Reading a nanobody interface through its substitutions

A tryptophan, with its broad double ring, stood out among the strands that formed the binding site on the outer membrane lipoprotein-sorting protein of Terrabacteria group bacterium ANGP1. The binder was a nanobody. Every structure and binding effect described here came from computation, and none was measured.

Target sequence: MAAAAAMMVAVGLPGERAAAQVPSPDEIIARVSEASASISGIADAAFKLWIKKPVTERPNCVFSGTLRLDQGRQTLTVEERTAGTFCWAVNQYVVGRLFEASEPVGAFLSRFDLTVLGQKLVDDDRYYLVQGKARDPKNNPRGLIAWIDYDRGLVIDGTLQYGWGTIDAEQRYSLINGVWVLTEQVLHSAKFDATLDASYSNFRFASP

Starting nanobody: EVQLVESGGGLVQAGGSLRLSCVASGITLSEGRLAWYRQPPGNERDWVATIGFRRAFYADSVKGRFTVSRDNAKNTLYLQMNSLEPEDTATYYCWDLFNEIWGQGTLVTVSS

Numbering runs sequentially along each chain, without an antibody scheme. Below, residues numbered up to 112 belong to the binder and all higher ones to the target. Each round modified the parent sequence, meaning the best design up to that point.

In round 1, the G52->I + F53->W variant was predicted to perform better than the starting nanobody and became the parent sequence. In CDR2, I52 reached target I145 and G158, where glycine had made no lasting contact. W53 kept phenylalanine's contacts with D168 and H188, added E170, V186 and T195, and hydrogen-bonded to H188. Both larger side chains plausibly helped by covering more surface.

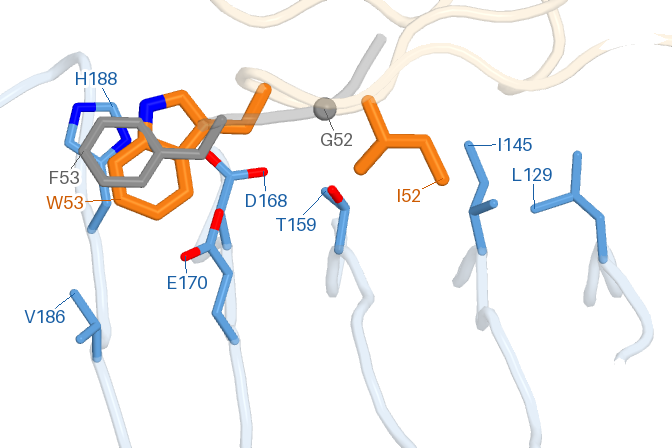
G52->I + F53->W near target I145, D168 and H188, with old side chains gray, new ones orange and target residues blue. Here and below, any dashes link polar atoms that lie close in one sampled model; some don't hold up in repeat predictions, and the text doesn't count them.

Introducing S30->D + T50->K in round 2 was predicted to lower binding sharply. S30 in CDR1 had only grazed target T166 and A190, while T50 in CDR2 had rested against L129. The variant could not be placed reliably. A long, charged lysine may have suited that leucine poorly, although the aspartate could also have contributed.

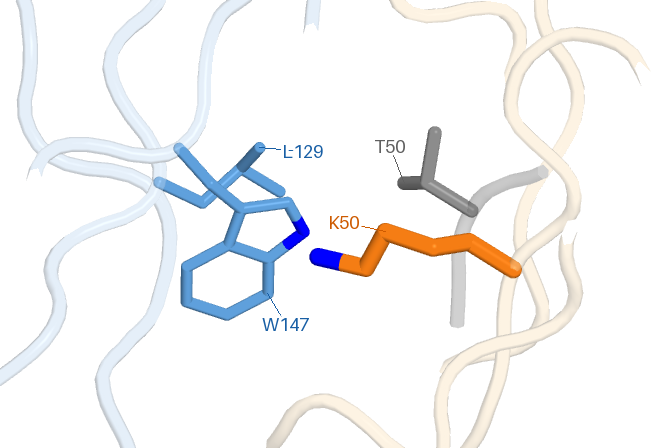
T50->K beside target L129 and W147.

In round 3's T50->G + F98->E variant, modelled binding was far weaker than in the parent sequence, and no dependable arrangement emerged. Glycine removed the side chain touching target L129. Glutamate put a charge where F98, in CDR3, had covered G143, L144, I145, T159 and Q161, a patch that probably preferred a nonpolar partner.

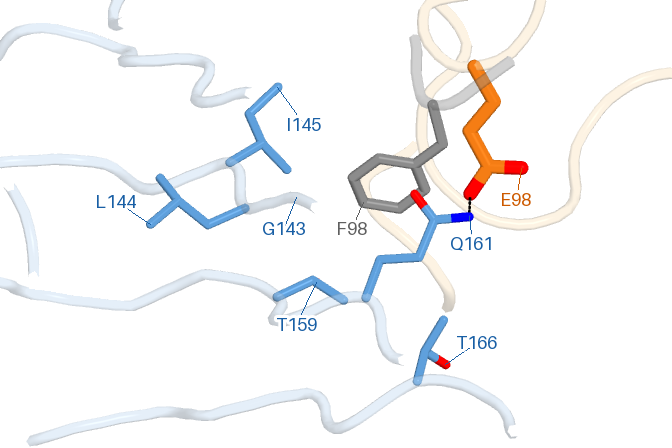
F98->E beside target L144, I145 and Q161.

When the binder took on R33->D + R55->H in round 4, its predicted engagement was severely impaired. R33 in CDR1 had formed a salt bridge with target D168. Aspartate kept the hydrogen bond to T159 but set like charges together, a likely penalty. In CDR2, H55 traded a salt bridge with D157 for a hydrogen bond to E170.

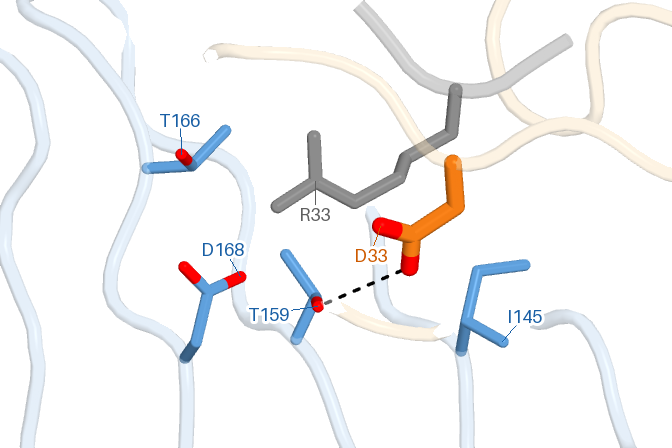
R33->D near target T159 and D168.

With R33->T + W53->N in round 5, the nanobody was expected to bind much less tightly. It shifted on the target, with T33 hydrogen-bonding to Q161 and N53 to T166. These small polar groups apparently could not replace the D168 salt bridge and tryptophan's broad footprint.

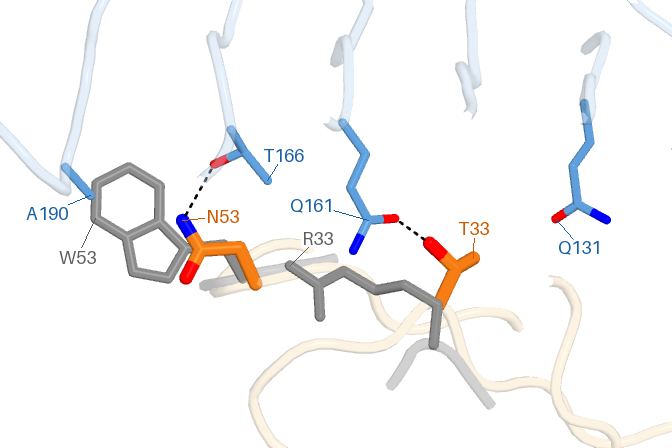
R33->T + W53->N near target Q161 and T166, with the old binder overlaid on the new pose.

In round 6, L97->S + F98->W was predicted to weaken binding greatly. L97 in CDR3 had lain against target L117 and I145, its backbone hydrogen-bonded to Q131. Serine offered less nonpolar surface and tryptophan demanded more room, but without a trustworthy model either explanation remained tentative.

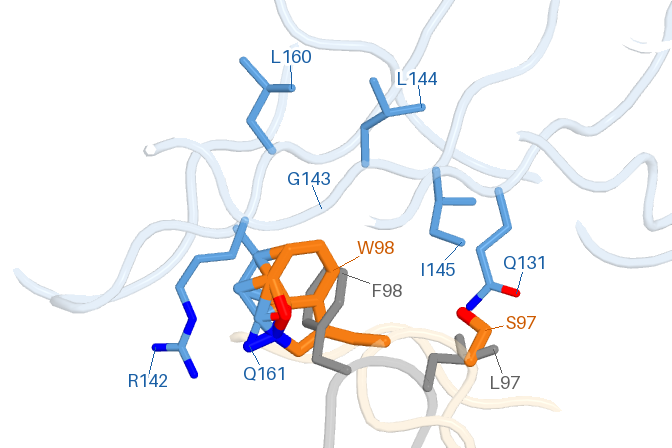
L97->S + F98->W near target Q131, L144 and I145.

Round 7's T50->S + F57->M + F98->A variant was predicted to perform far worse than the parent sequence and had no convincing placement. The replaced side chains had touched target L129, W147 and the I145 patch, respectively. Removing two aromatic rings and a methyl group may have stripped away too much packing.

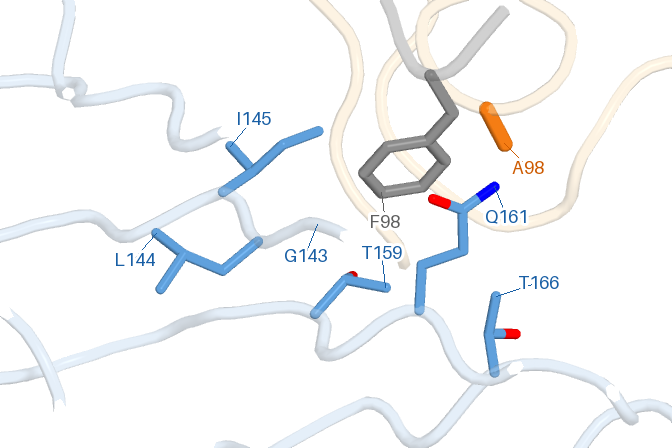
F98->A near target I145 and Q161, with the variant overlaid on the parent's pose.

Introducing W53->L + L97->N in round 8 lowered computed binding steeply and left the binder's position uncertain. Leucine probably could not span tryptophan's patch around target H188, and polar asparagine seemed a poor partner for L117 and I145.

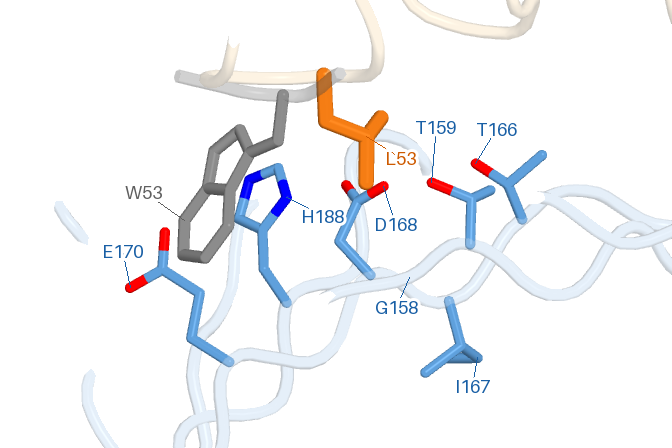
W53->L near target D168, E170 and H188, with the variant overlaid on the parent's pose.

In round 9's F57->Y + E100->D variant, predicted binding was stronger, and both substitutions were carried forward. Y57 in CDR2 stayed against target W147, and its hydroxyl allowed a new hydrogen bond to D157. This plausibly helped offset two lost salt bridges, from binder position 100 to K133 and from R55 to D157.

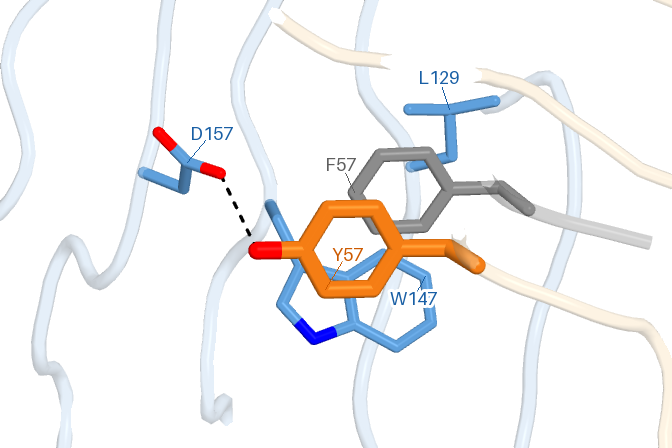
F57->Y beside target W147 and D157.

When the binder took on S30->I + G32->A in round 10, its modelled engagement was roughly preserved, and the parent sequence was retained. Within CDR1, I30 settled against target A190, which serine had only brushed, while position 32 still had no steady partner. The added contact brought no evident benefit.

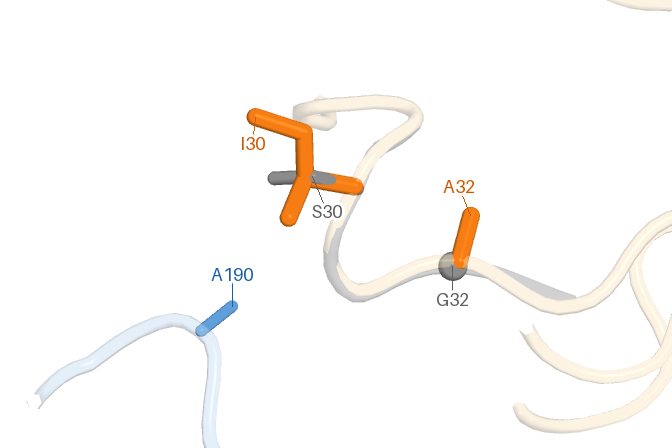
S30->I + G32->A with target A190.

With G32->A + A56->G + Y57->W in round 11, the nanobody was expected to bind more tightly, and this became the parent sequence. W57 kept the contact with target W147 and the hydrogen bond to D157 while reaching K120, Y127 and I156. Its larger ring system was the likeliest contributor, though positions 32 and 56, which made no lasting contacts, could have influenced loop shape.

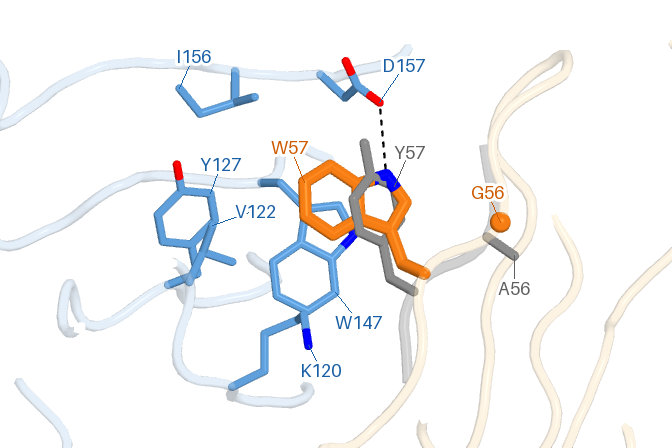
A56->G + Y57->W near target K120, Y127, W147 and D157.

In round 12, L29->F + I52->N was predicted to leave binding about unchanged and was not adopted. Position 29 in CDR1 had no steady partner either way. N52 exchanged packing against target G158 for hydrogen bonds to D157 and E170, while binder R33 and W53 lost hydrogen bonds, suggesting an even trade.

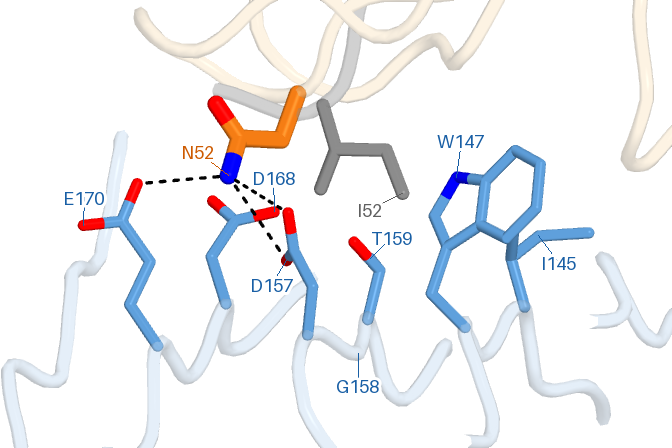
I52->N near target D157, G158 and E170.

Round 13's Y58->F + F98->L variant was predicted to perform on par with the parent sequence, which stayed. Position 58 in CDR2 held target K120 through its backbone, so the hydroxyl seemed dispensable. L98 lost G143 and T159 but still covered L144, I145 and Q161, apparently enough of that patch.

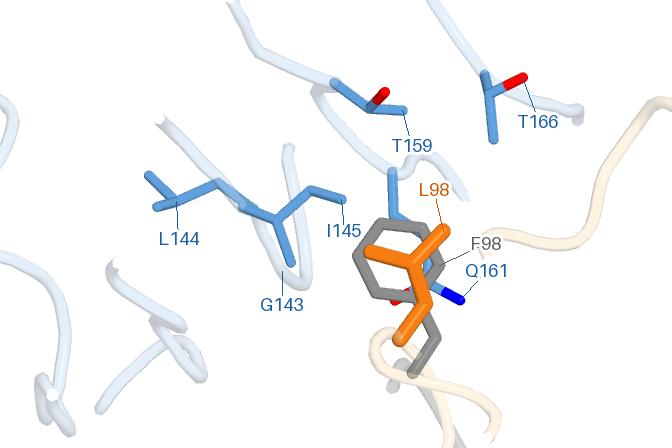
F98->L beside target L144, I145 and Q161.

Introducing R55->H + L97->I in round 14 left computed binding essentially intact, and neither was kept. H55 gave up the salt bridge to target D157 and leaned against E170. I97 preserved the backbone hydrogen bond to Q131 and touched L117 and I145, as suited a similarly nonpolar side chain.

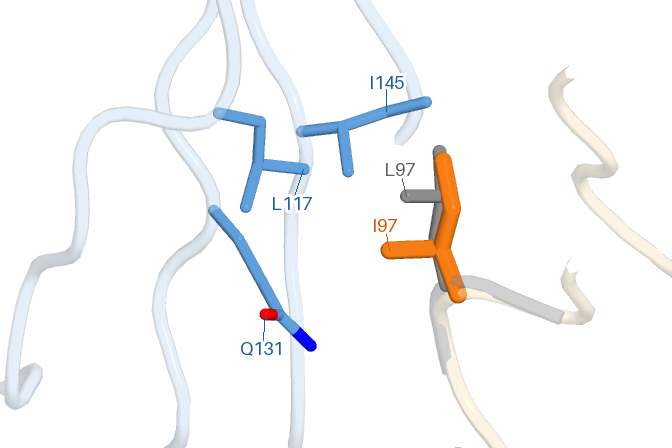
L97->I beside target L117, Q131 and I145.

In round 15's I52->G + Y58->K variant, modelled binding was weaker than in the parent sequence. K58 retained the backbone hydrogen bond to target K120, but G52 no longer reached G158, and binder E31 lost hydrogen bonds to T166 and K191. Emptying position 52 was a plausible cause, though lysine's effect was not isolated.

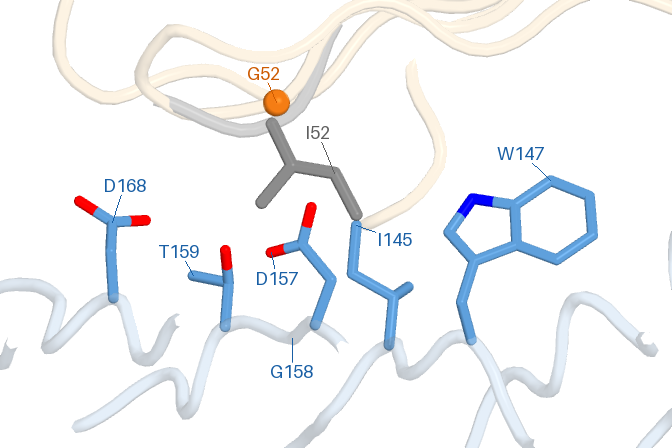
I52->G near target I145 and G158.

When the binder took on R33->Q + D100->V in round 16, its predicted engagement was broadly preserved, and the parent sequence stood. Q33 kept the hydrogen bond to target T159 and lay against I145. The D168 salt bridge disappeared, as did one that D100 in CDR3 made with K133 in this parent, so neither appeared essential.

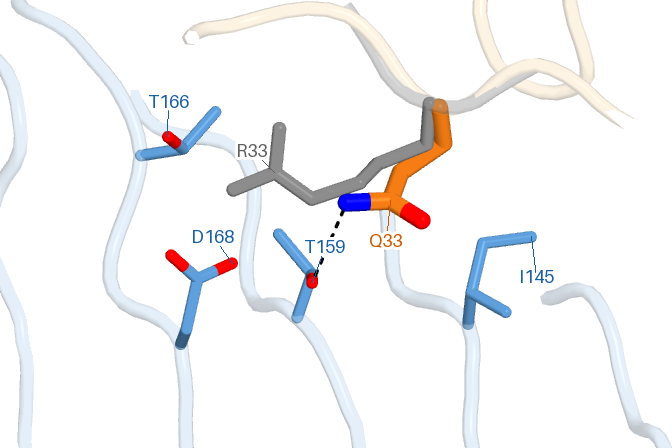
R33->Q near target I145, T159 and D168.

With W53->M + F98->W in round 17, the nanobody was expected to bind far less tightly. M53 covered much of the same surface but lost target T195 and the hydrogen bond to H188. W98 touched the same residues as phenylalanine, while nearby D100 lost its salt bridge to K133. These modest differences did not fully explain so large a drop.

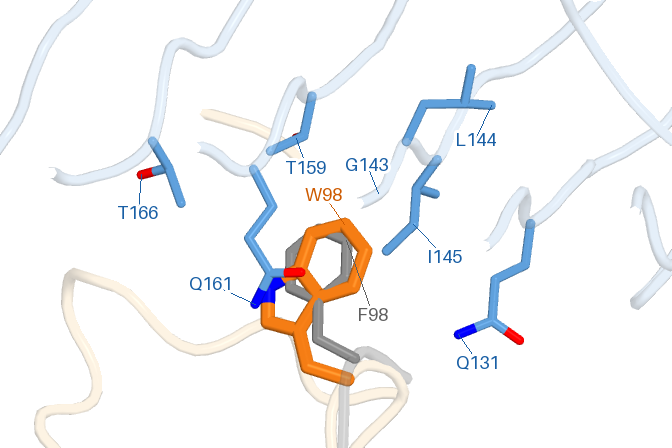
F98->W beside target L144, I145 and Q161.

In round 18, R33->Y + W57->Y was predicted to weaken binding severely. Y33 touched target I145 but lost arginine's links to T159, T166 and D168. Y57 kept W147 and the D157 hydrogen bond and gained L129, while giving up K120, Y127 and I156. Losses at both positions probably contributed.

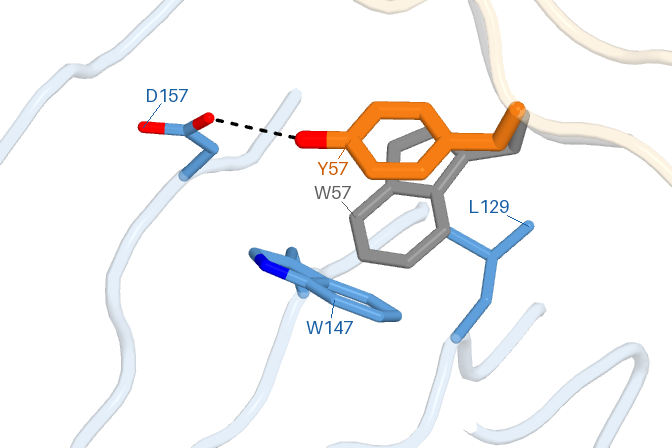
W57->Y near target L129, W147 and D157, with the old binder overlaid on the new pose.

The best design overall came from round 11 and was predicted to bind far better than the starting nanobody. It carried G32->A + G52->I + F53->W + A56->G + F57->W + E100->D.

Final sequence: EVQLVESGGGLVQAGGSLRLSCVASGITLSEARLAWYRQPPGNERDWVATIIWRRGWYADSVKGRFTVSRDNAKNTLYLQMNSLEPEDTATYYCWDLFNDIWGQGTLVTVSS

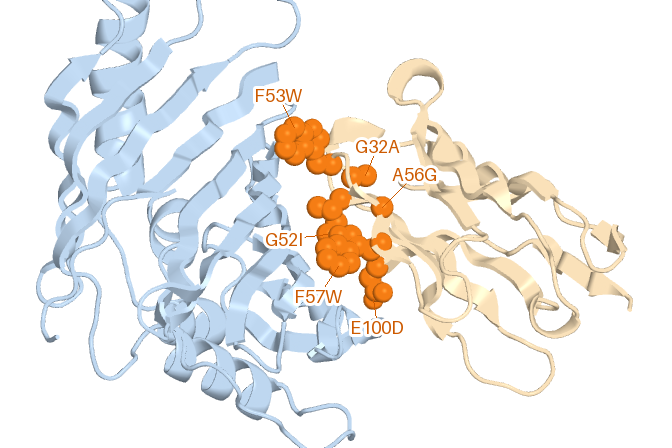
The final complex, with the target pale blue, the binder pale orange and side chains that differ from the start as orange spheres.

For this target, the predictions favored broad aromatic side chains that could also hydrogen-bond in CDR2, with W53 against target H188 and W57 against W147 and D157. They favored isoleucine or asparagine over glycine at binder position 52, and arginine or glutamine at 33 to reach T159. In CDR3, they favored nonpolar residues facing the I145 region: leucine or isoleucine at 97, and phenylalanine or leucine at 98. Binder Y37, W47, R54, D60 and W95 also supported the interface but were never varied.

The predictions disfavored designs with an acid at 33 beside target D168, threonine or tyrosine there, a nonaromatic residue at 53, a small polar residue at 97, glutamate, alanine or tryptophan at 98, or any tested replacement for T50. Because substitutions always came in groups, each of these preferences remained an inference.